The site poses a problem of mixed chemistry. On this mostly helical face of a PRD domain-containing protein from Propionispira, nonpolar residues such as leucine, isoleucine and phenylalanine lie among acids, arginines and histidines, so a binder has to cover greasy surface while accommodating the charges beside it. The binder here is a 119-residue nanobody, numbered sequentially rather than by an antibody scheme. All structures and outcomes come from calculation, and none from experiment.

Target: MKTKVLQQILRDASLDAEGNVLLKKTLDDIEEILIDTRNCIPDERYLAVGHHMAEVIKRAQRGEVLAKIDQDTEDQIEGSYKEKSRNILTSLKSLGDTTTSSSEIILLAIHLQCASNGF

Starting nanobody: QVQLVESGGGLVQAGGSLRLSCAASGSIYLVINMGWYRQAPGKQRELVAAILLFGRLKYADSVKGRFTISRDNAKNTVYLQMNSLKPGDTAVYYCNLLAIENSQLKSYWGQGTQVTVSS

Co-folded model of the target and the binder:
Amino acid sequence: MKTKVLQQILRDASLDAEGNVLLKKTLDDIEEILIDTRNCIPDERYLAVGHHMAEVIKRAQRGEVLAKIDQDTEDQIEGSYKEKSRNILTSLKSLGDTTTSSSEIILLAIHLQCASNGF
Amino acid sequence: QVQLVESGGGLVQAGGSLRLSCAASGSIYLVINMGWYRQAPGKQRELVAAILLFGRLKYADSVKGRFTISRDNAKNTVYLQMNSLKPGDTAVYYCNLLAIENSQLKSYWGQGTQVTVSS
Repeated sequence: MKTKVLQQILRDASLDAEGNVLLKKTLDDIEEILIDTRNCIPDERYLAVGHHMAEVIKRAQRGEVLAKIDQDTEDQIEGSYKEKSRNILTSLKSLGDTTTSSSEIILLAIHLQCASNGF
Repeated sequence: QVQLVESGGGLVQAGGSLRLSCAASGSIYLVINMGWYRQAPGKQRELVAAILLFGRLKYADSVKGRFTISRDNAKNTVYLQMNSLKPGDTAVYYCNLLAIENSQLKSYWGQGTQVTVSS
């Protein structure tokens, strides 16, 4: 990930010190996943994934819970991307159990699968 | 904010055809599902056809073989070609878009377009 893209994500997120540490770690893990599946990921995709991860952290810090995601949407997501998403979100358990809810797992998995498949 | 603009409804004789269009305006990061529902007087709104994330198509059993959903990604527009129309297809047809906005799933609806099929 380009340094300027990471700095833009951090500026936009406006997280506290703990949040910034967690965001940087999860973005490193996400970049490894995306590089392994595709060589060319646009900056706009990294920005979008980074903004999503910042919101995951904010929701966890606020104790906010996402609405349930319908089965038809969930069924479109390959199990491998759900597993990768779960592993990333598990690294946020210090913020509470809401980070590994079904809806959080599915939403991040959508981002990972779309990025990996060029959507 | 996303806005949906429907067109193509009207009055047609049984056996005829209509083509509905739905254009999505606004900045959309990721469209999950895009499609058509219909509601006849005194009935519940029902799915007619949808294009899901990654291209899977869904059709109500009552319209399979007669209706075809398609989209133009460049215009962010979905179409419903309705052939062999029957009086039972008479309803208000609503465009629906499920998208990611602000790290959440958001559902948007059009205002509806009347389709009337006369015998």

The first trial changes Tyr29 to Trp in CDR1, Leu52 to Ile and Leu53 to Ile in CDR2, and Ser103 to Asn in CDR3. Tyr29 hydrogen-bonds to the target's Arg45 and His111, both leucines meet its Gln76, and Ser103 bonds to its His52 and Arg59. The predicted effect is strongly negative. No reliable binding arrangement emerges, and the blame cannot be assigned to any one replacement.

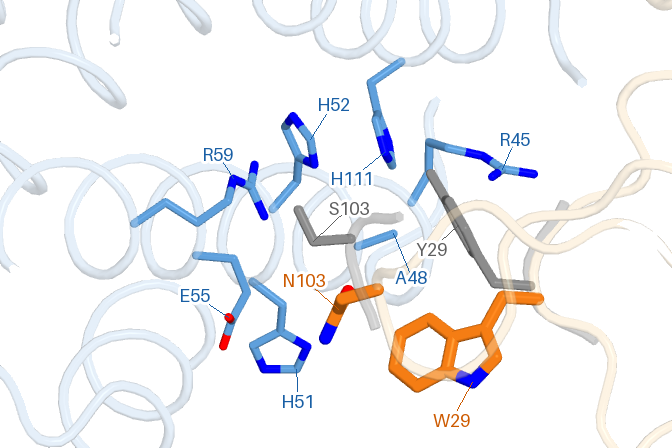
Ser103 to Asn and Tyr29 to Trp, with old side chains gray, new ones orange, and target residues including Arg45, His52, Arg59 and His111 blue. Here and below, any dashes link polar atoms that lie close in one sampled model; only those that persist from model to model count as bonds in the text.

Ser103 to Gly, on its own, removes the side chain that bonds to target His52 and Arg59 and rests against target Glu55. Predicted affinity is about the same, and the starting design remains the current lead. Glycine keeps the backbone hydrogen bond to Arg59, which suggests that the serine hydroxyl adds little.

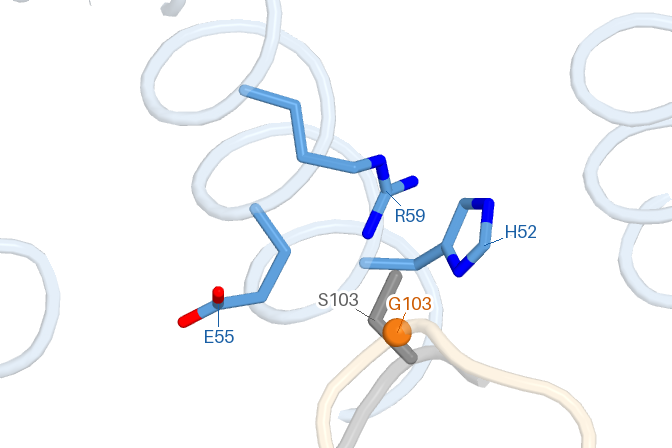
Ser103 to Gly beside target His52, Glu55 and Arg59.

The next trial combines Tyr29 to Trp, Leu30 to Phe, Leu53 to Thr and Ile100 to Val. The tyrosine lies against target Ala48 and His111, both leucines touch target Cys114, and Ile100 in CDR3 covers target Leu107. This variant is a much poorer predicted binder. It cannot be placed on the target with confidence, so contacts offer no explanation.

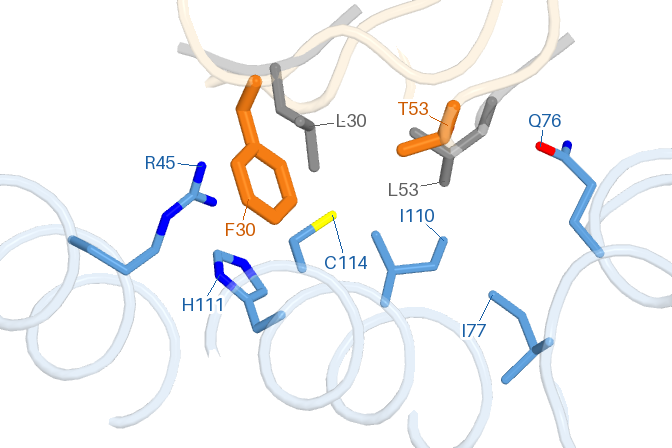
Leu30 to Phe and Leu53 to Thr, with target Gln76, Ile110, His111 and Cys114.

Leu30 to Glu comes with Arg56 to Ser and Lys58 to Thr in CDR2, and Leu98 to Met in CDR3. Leu30 touches the target's Cys114 and Lys58 forms a salt bridge with its Asp72, while Arg56 only grazes its Gln76, and Leu98 its Asp70 and Thr73. The set is heavily disfavored by the calculation and yields no dependable complex. A charge on nonpolar surface and the loss of a salt bridge are both plausible costs, though neither is isolated.

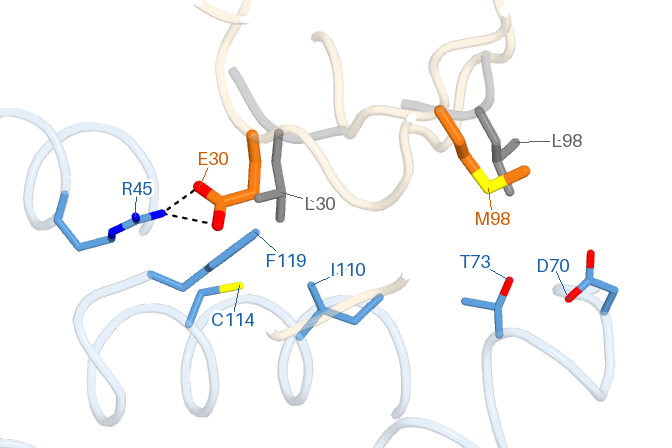
Leu30 to Glu and Leu98 to Met, with target Arg45, Asp70, Thr73 and Cys114.

Tyr29 to Arg is paired with Leu105 to Pro. Tyr29 bonds to target Arg45 and His111, and Leu105 in CDR3 spans target Ile69 and Leu107. Predicted affinity is lower. Arg29 finds no lasting partner, Pro105 reaches only Ile69, and the binder's Ser103 loses its side-chain bond to target Arg59. Repulsion from Arg45 or a proline-stiffened loop could be responsible.

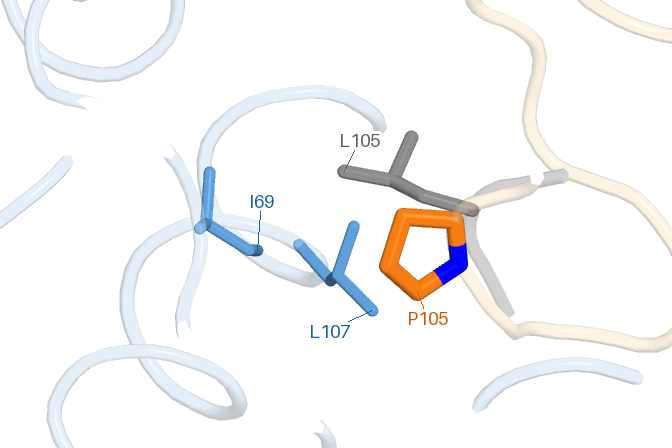
Leu105 to Pro beside target Ile69 and Leu107.

Ser103 to Lys alters only the residue that sits among target His52, Glu55 and Arg59. The predicted effect is large and negative, leaving no trustworthy model of the complex. Since glycine is tolerated, the missing hydroxyl is an unlikely cause. More probably a long cationic side chain lacks room or is repelled by Arg59.

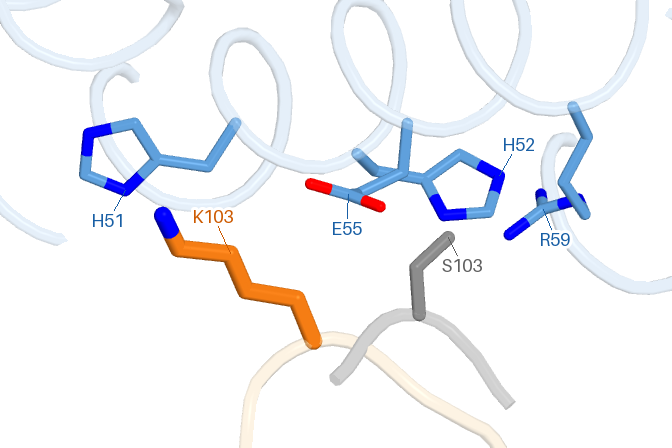
Ser103 to Lys among target His51, His52, Glu55 and Arg59.

In CDR2, Leu53 to Tyr and Phe54 to Tyr are tried together. Leu53 touches target Cys114 and bonds through its backbone to target Gln76, while Phe54 nestles against the target's Gln113, Cys114 and Phe119. Predicted affinity is far lower. The binding arrangement is uncertain, so crowding or the cost of burying hydroxyls can only be conjectured.

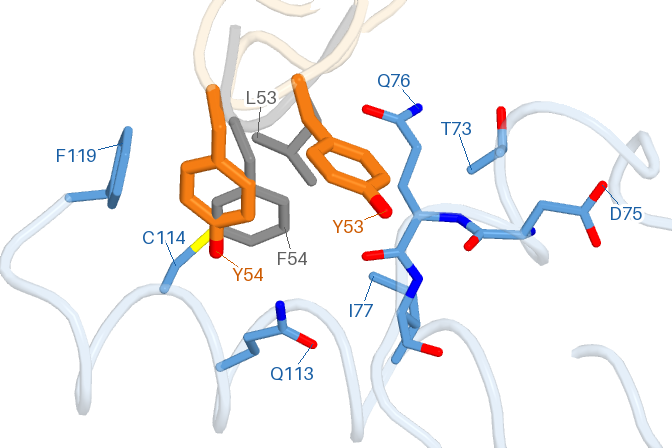
Leu53 to Tyr and Phe54 to Tyr, laid onto the earlier design's pose, with target Gln76, Gln113, Cys114 and Phe119.

Leu98 to Lys changes a CDR3 residue that merely brushes target Asp70 and Thr73. The replacement is favored by the calculation, and this variant becomes the current lead. Lys98 forms a salt bridge with Asp70, probably turning an idle side chain into a useful one. Nearby, the binder's Ile100 gains target Ile110, and its Leu105 trades target Leu107 for Thr73.

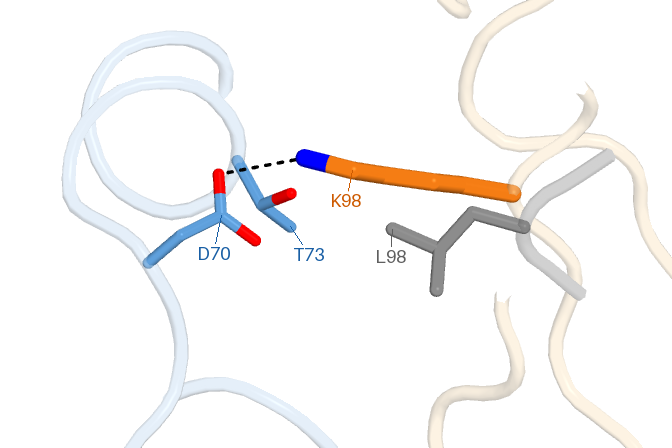
Leu98 to Lys beside target Asp70 and Thr73.

Lys98 to Tyr then exchanges the partner of target Asp70 for a neutral aromatic residue. The result is a poorer predicted binder, so lysine stays. Tyr98 does hydrogen-bond to Asp70, but lysine's advantage over both leucine and tyrosine suggests that the positive charge is what matters.

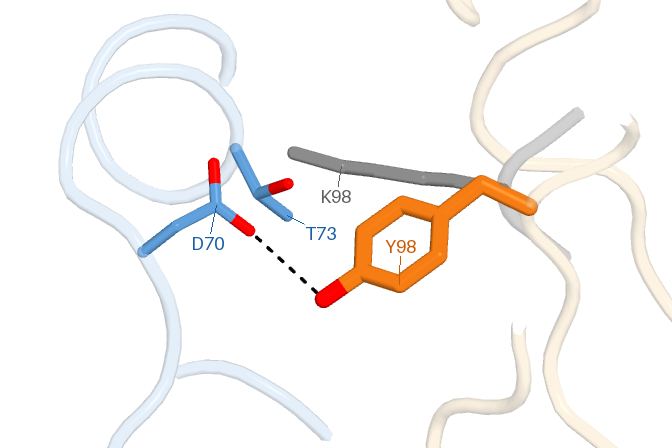
Lys98 to Tyr beside target Asp70 and Thr73.

Phe54 to Met accompanies Gln104 to Arg. The phenylalanine lies against target Gln113, Cys114 and Phe119, and the CDR3 glutamine against target Leu66. The predicted effect is positive, and both replacements join Lys98 in the current lead. Met54 keeps Gln113 and Phe119 and reaches target Asn117 in place of Cys114. Arg104 retains Leu66 and forms a salt bridge with target Glu64, although it approaches the like-charged Arg59 and Arg62. Either replacement may supply the gain, which comes even as the binder's Tyr29 leaves target His111 and its Lys58 loses the bridge to target Asp72.

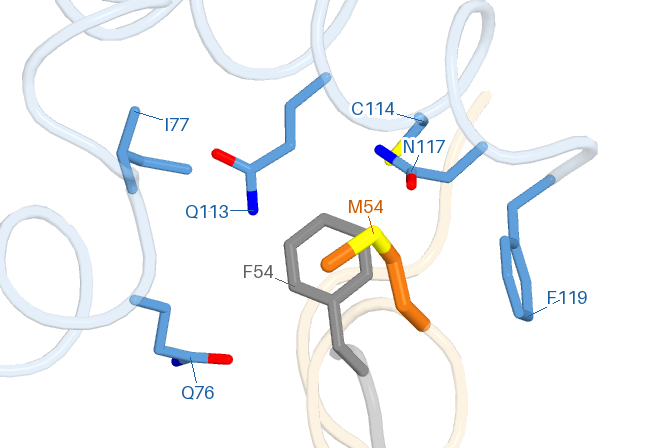
Phe54 to Met, with target Gln113, Cys114, Asn117 and Phe119.

Leu53 to Thr is now tested alone, where leucine covers target Gln76, Ile110 and Cys114. The calculation disfavors it. Thr53 keeps the backbone bond to Gln76 and adds a side-chain bond, but the leucine's packing disappears. An extra polar contact apparently does not repay the lost nonpolar cover.

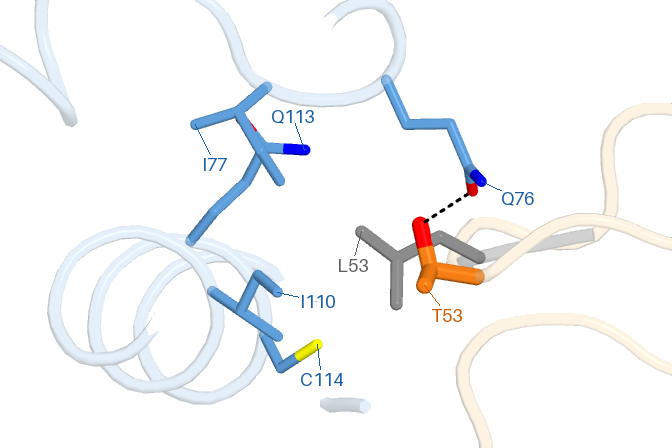
Leu53 to Thr, with target Gln76, Ile110 and Cys114.

Another trial joins Leu30 to Thr, Leu52 to Asn, Leu53 to Ile and Ser103 to Gly. On the target, Leu30 covers Ile110, His111 and Cys114; Leu52 skims Gln76; Leu53 covers Gln76, Ile110 and Cys114; and Ser103 meets His52, Glu55 and Arg59. Predicted affinity is lower than for the current lead. Thr30 and Asn52 gain hydrogen bonds to target Arg45 and Gln76 respectively, but Ile53 shifts toward target Phe119, and both its backbone and the binder's Asn33 lose their bonds to Gln76. That disruption is a likelier cause than Gly103, which was tolerated alone.

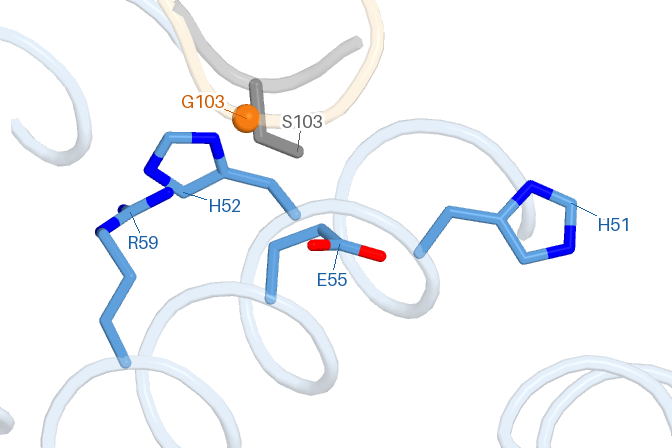
Ser103 to Gly, with target His51, His52, Glu55 and Arg59.

Tyr29 to Thr, Met54 to Leu, Gly55 to Asp and Asn102 to Asp involve all three loops. Met54 rests on target Gln113, Asn117 and Phe119, Gly55 hardly reaches Phe119, and Tyr29 and Asn102 have no steady partner. The combination is a better predicted binder and becomes the current lead. Leu54 keeps the methionine's partners, the binder's Asp55 settles against Phe119, Thr29 grazes target Ala48 and His111, and Asp102 just reaches target Arg59. An acid near that arginine may help, but these modest contacts do not clearly explain the gain.

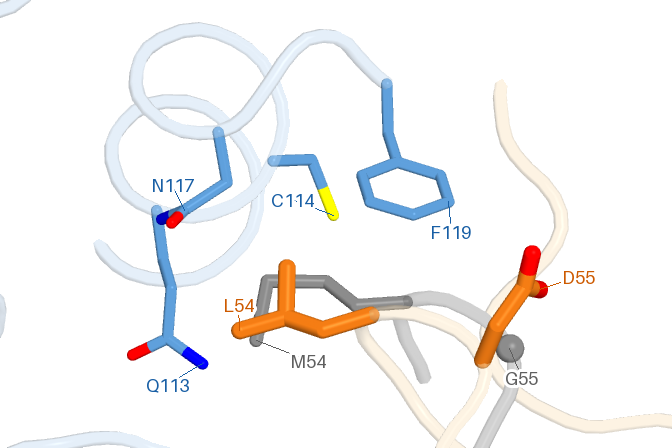
Met54 to Leu and Gly55 to Asp, with target Gln113, Cys114, Asn117 and Phe119.

Ile32 to Thr changes a CDR1 side chain resting on target Ile110. Here the predicted effect is negative. Thr32 still touches Ile110 and bonds through its backbone to target Gln76, but the binder's Asn33 loses Gln76 and its Lys98 loses a hydrogen bond to target Thr73. Isoleucine may both cover the surface better and help position these polar contacts.

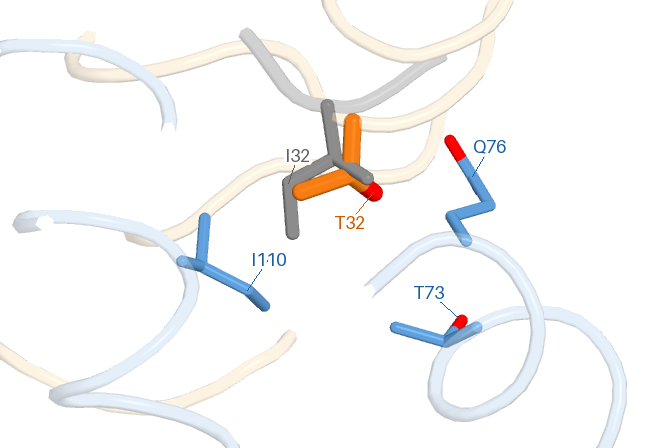
Ile32 to Thr, with target Thr73, Gln76 and Ile110.

Ser103 to Gly returns alone in the current lead, where serine lies against target His52 and Glu55. Predicted affinity is essentially unchanged, and serine is kept. The backbone bond to target Arg59 again survives, supporting the idea that the main chain does the useful work here.

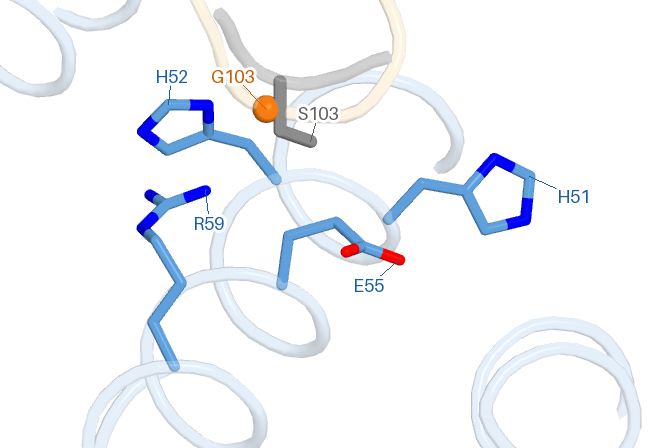
Ser103 to Gly among target His51, His52, Glu55 and Arg59.

Leu53 to Arg is combined with Leu54 to Met, Asp55 to Glu and Arg104 to Gln. Leu53 covers target Gln76 and Ile110, Leu54 and Asp55 share target Phe119, and Arg104 pairs with target Glu64. The variant is strongly disfavored by the calculation. Arg53 leaves Gln76 and Ile110 and comes near the like charge of target Arg45, while the binder's Glu55 makes no persistent contact. The salt bridge to Glu64 vanishes, as does the one between the binder's Lys98 and target Asp70. Several losses probably add up.

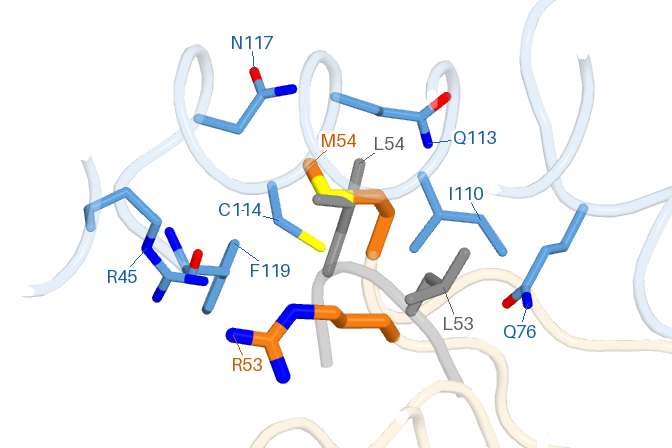
Leu53 to Arg and Leu54 to Met, with target Arg45, Gln76, Ile110 and Phe119.

The best design overall carries Tyr29 to Thr, Phe54 to Leu, Gly55 to Asp, Leu98 to Lys, Asn102 to Asp and Gln104 to Arg. It is a far better predicted binder than the starting nanobody, and its interface is modelled with confidence.

Final nanobody: QVQLVESGGGLVQAGGSLRLSCAASGSITLVINMGWYRQAPGKQRELVAAILLLDRLKYADSVKGRFTISRDNAKNTVYLQMNSLKPGDTAVYYCNLKAIEDSRLKSYWGQGTQVTVSS

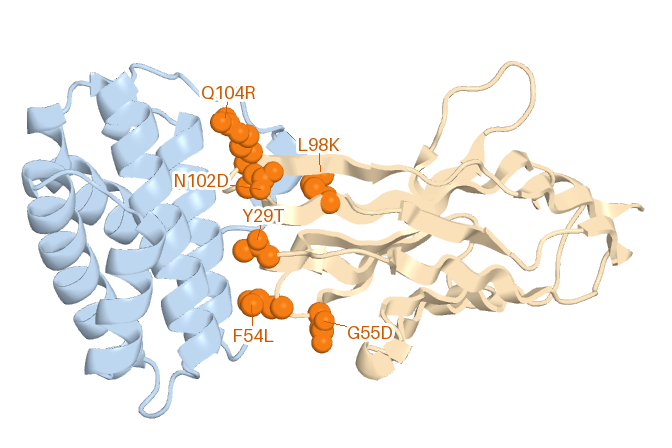
The whole final complex, with the target pale blue, the binder pale orange and side chains that differ from the start as orange spheres.

The predictions favor a binder that covers the target's stretch from Leu107 to Phe119 with nonpolar side chains, supplied here by Leu30, Ile32, Leu53, Leu54 and Ile100, while the binder's Leu105 covers target Ile69. The evidence is firmest at positions 32 and 53, where threonine alone lowers predicted affinity despite new hydrogen bonds. Position 54 accommodates phenylalanine, methionine or leucine. Target Gln76 appears best served by hydrogen bonds from the binder's Asn33 and the backbone of Leu53.

In CDR3, the predictions favor positive charges that reach target acids: Lys98 for Asp70, which is supported by single replacements, and Arg104 for Glu64, which is supported only in combination. Position 103 suits a small residue, serine or glycine, with its backbone bonded to target Arg59. The things to avoid are lysine at 103, polar replacements within the nonpolar patch, and moving away from leucine at 53, since every variant that does so is a poorer predicted binder.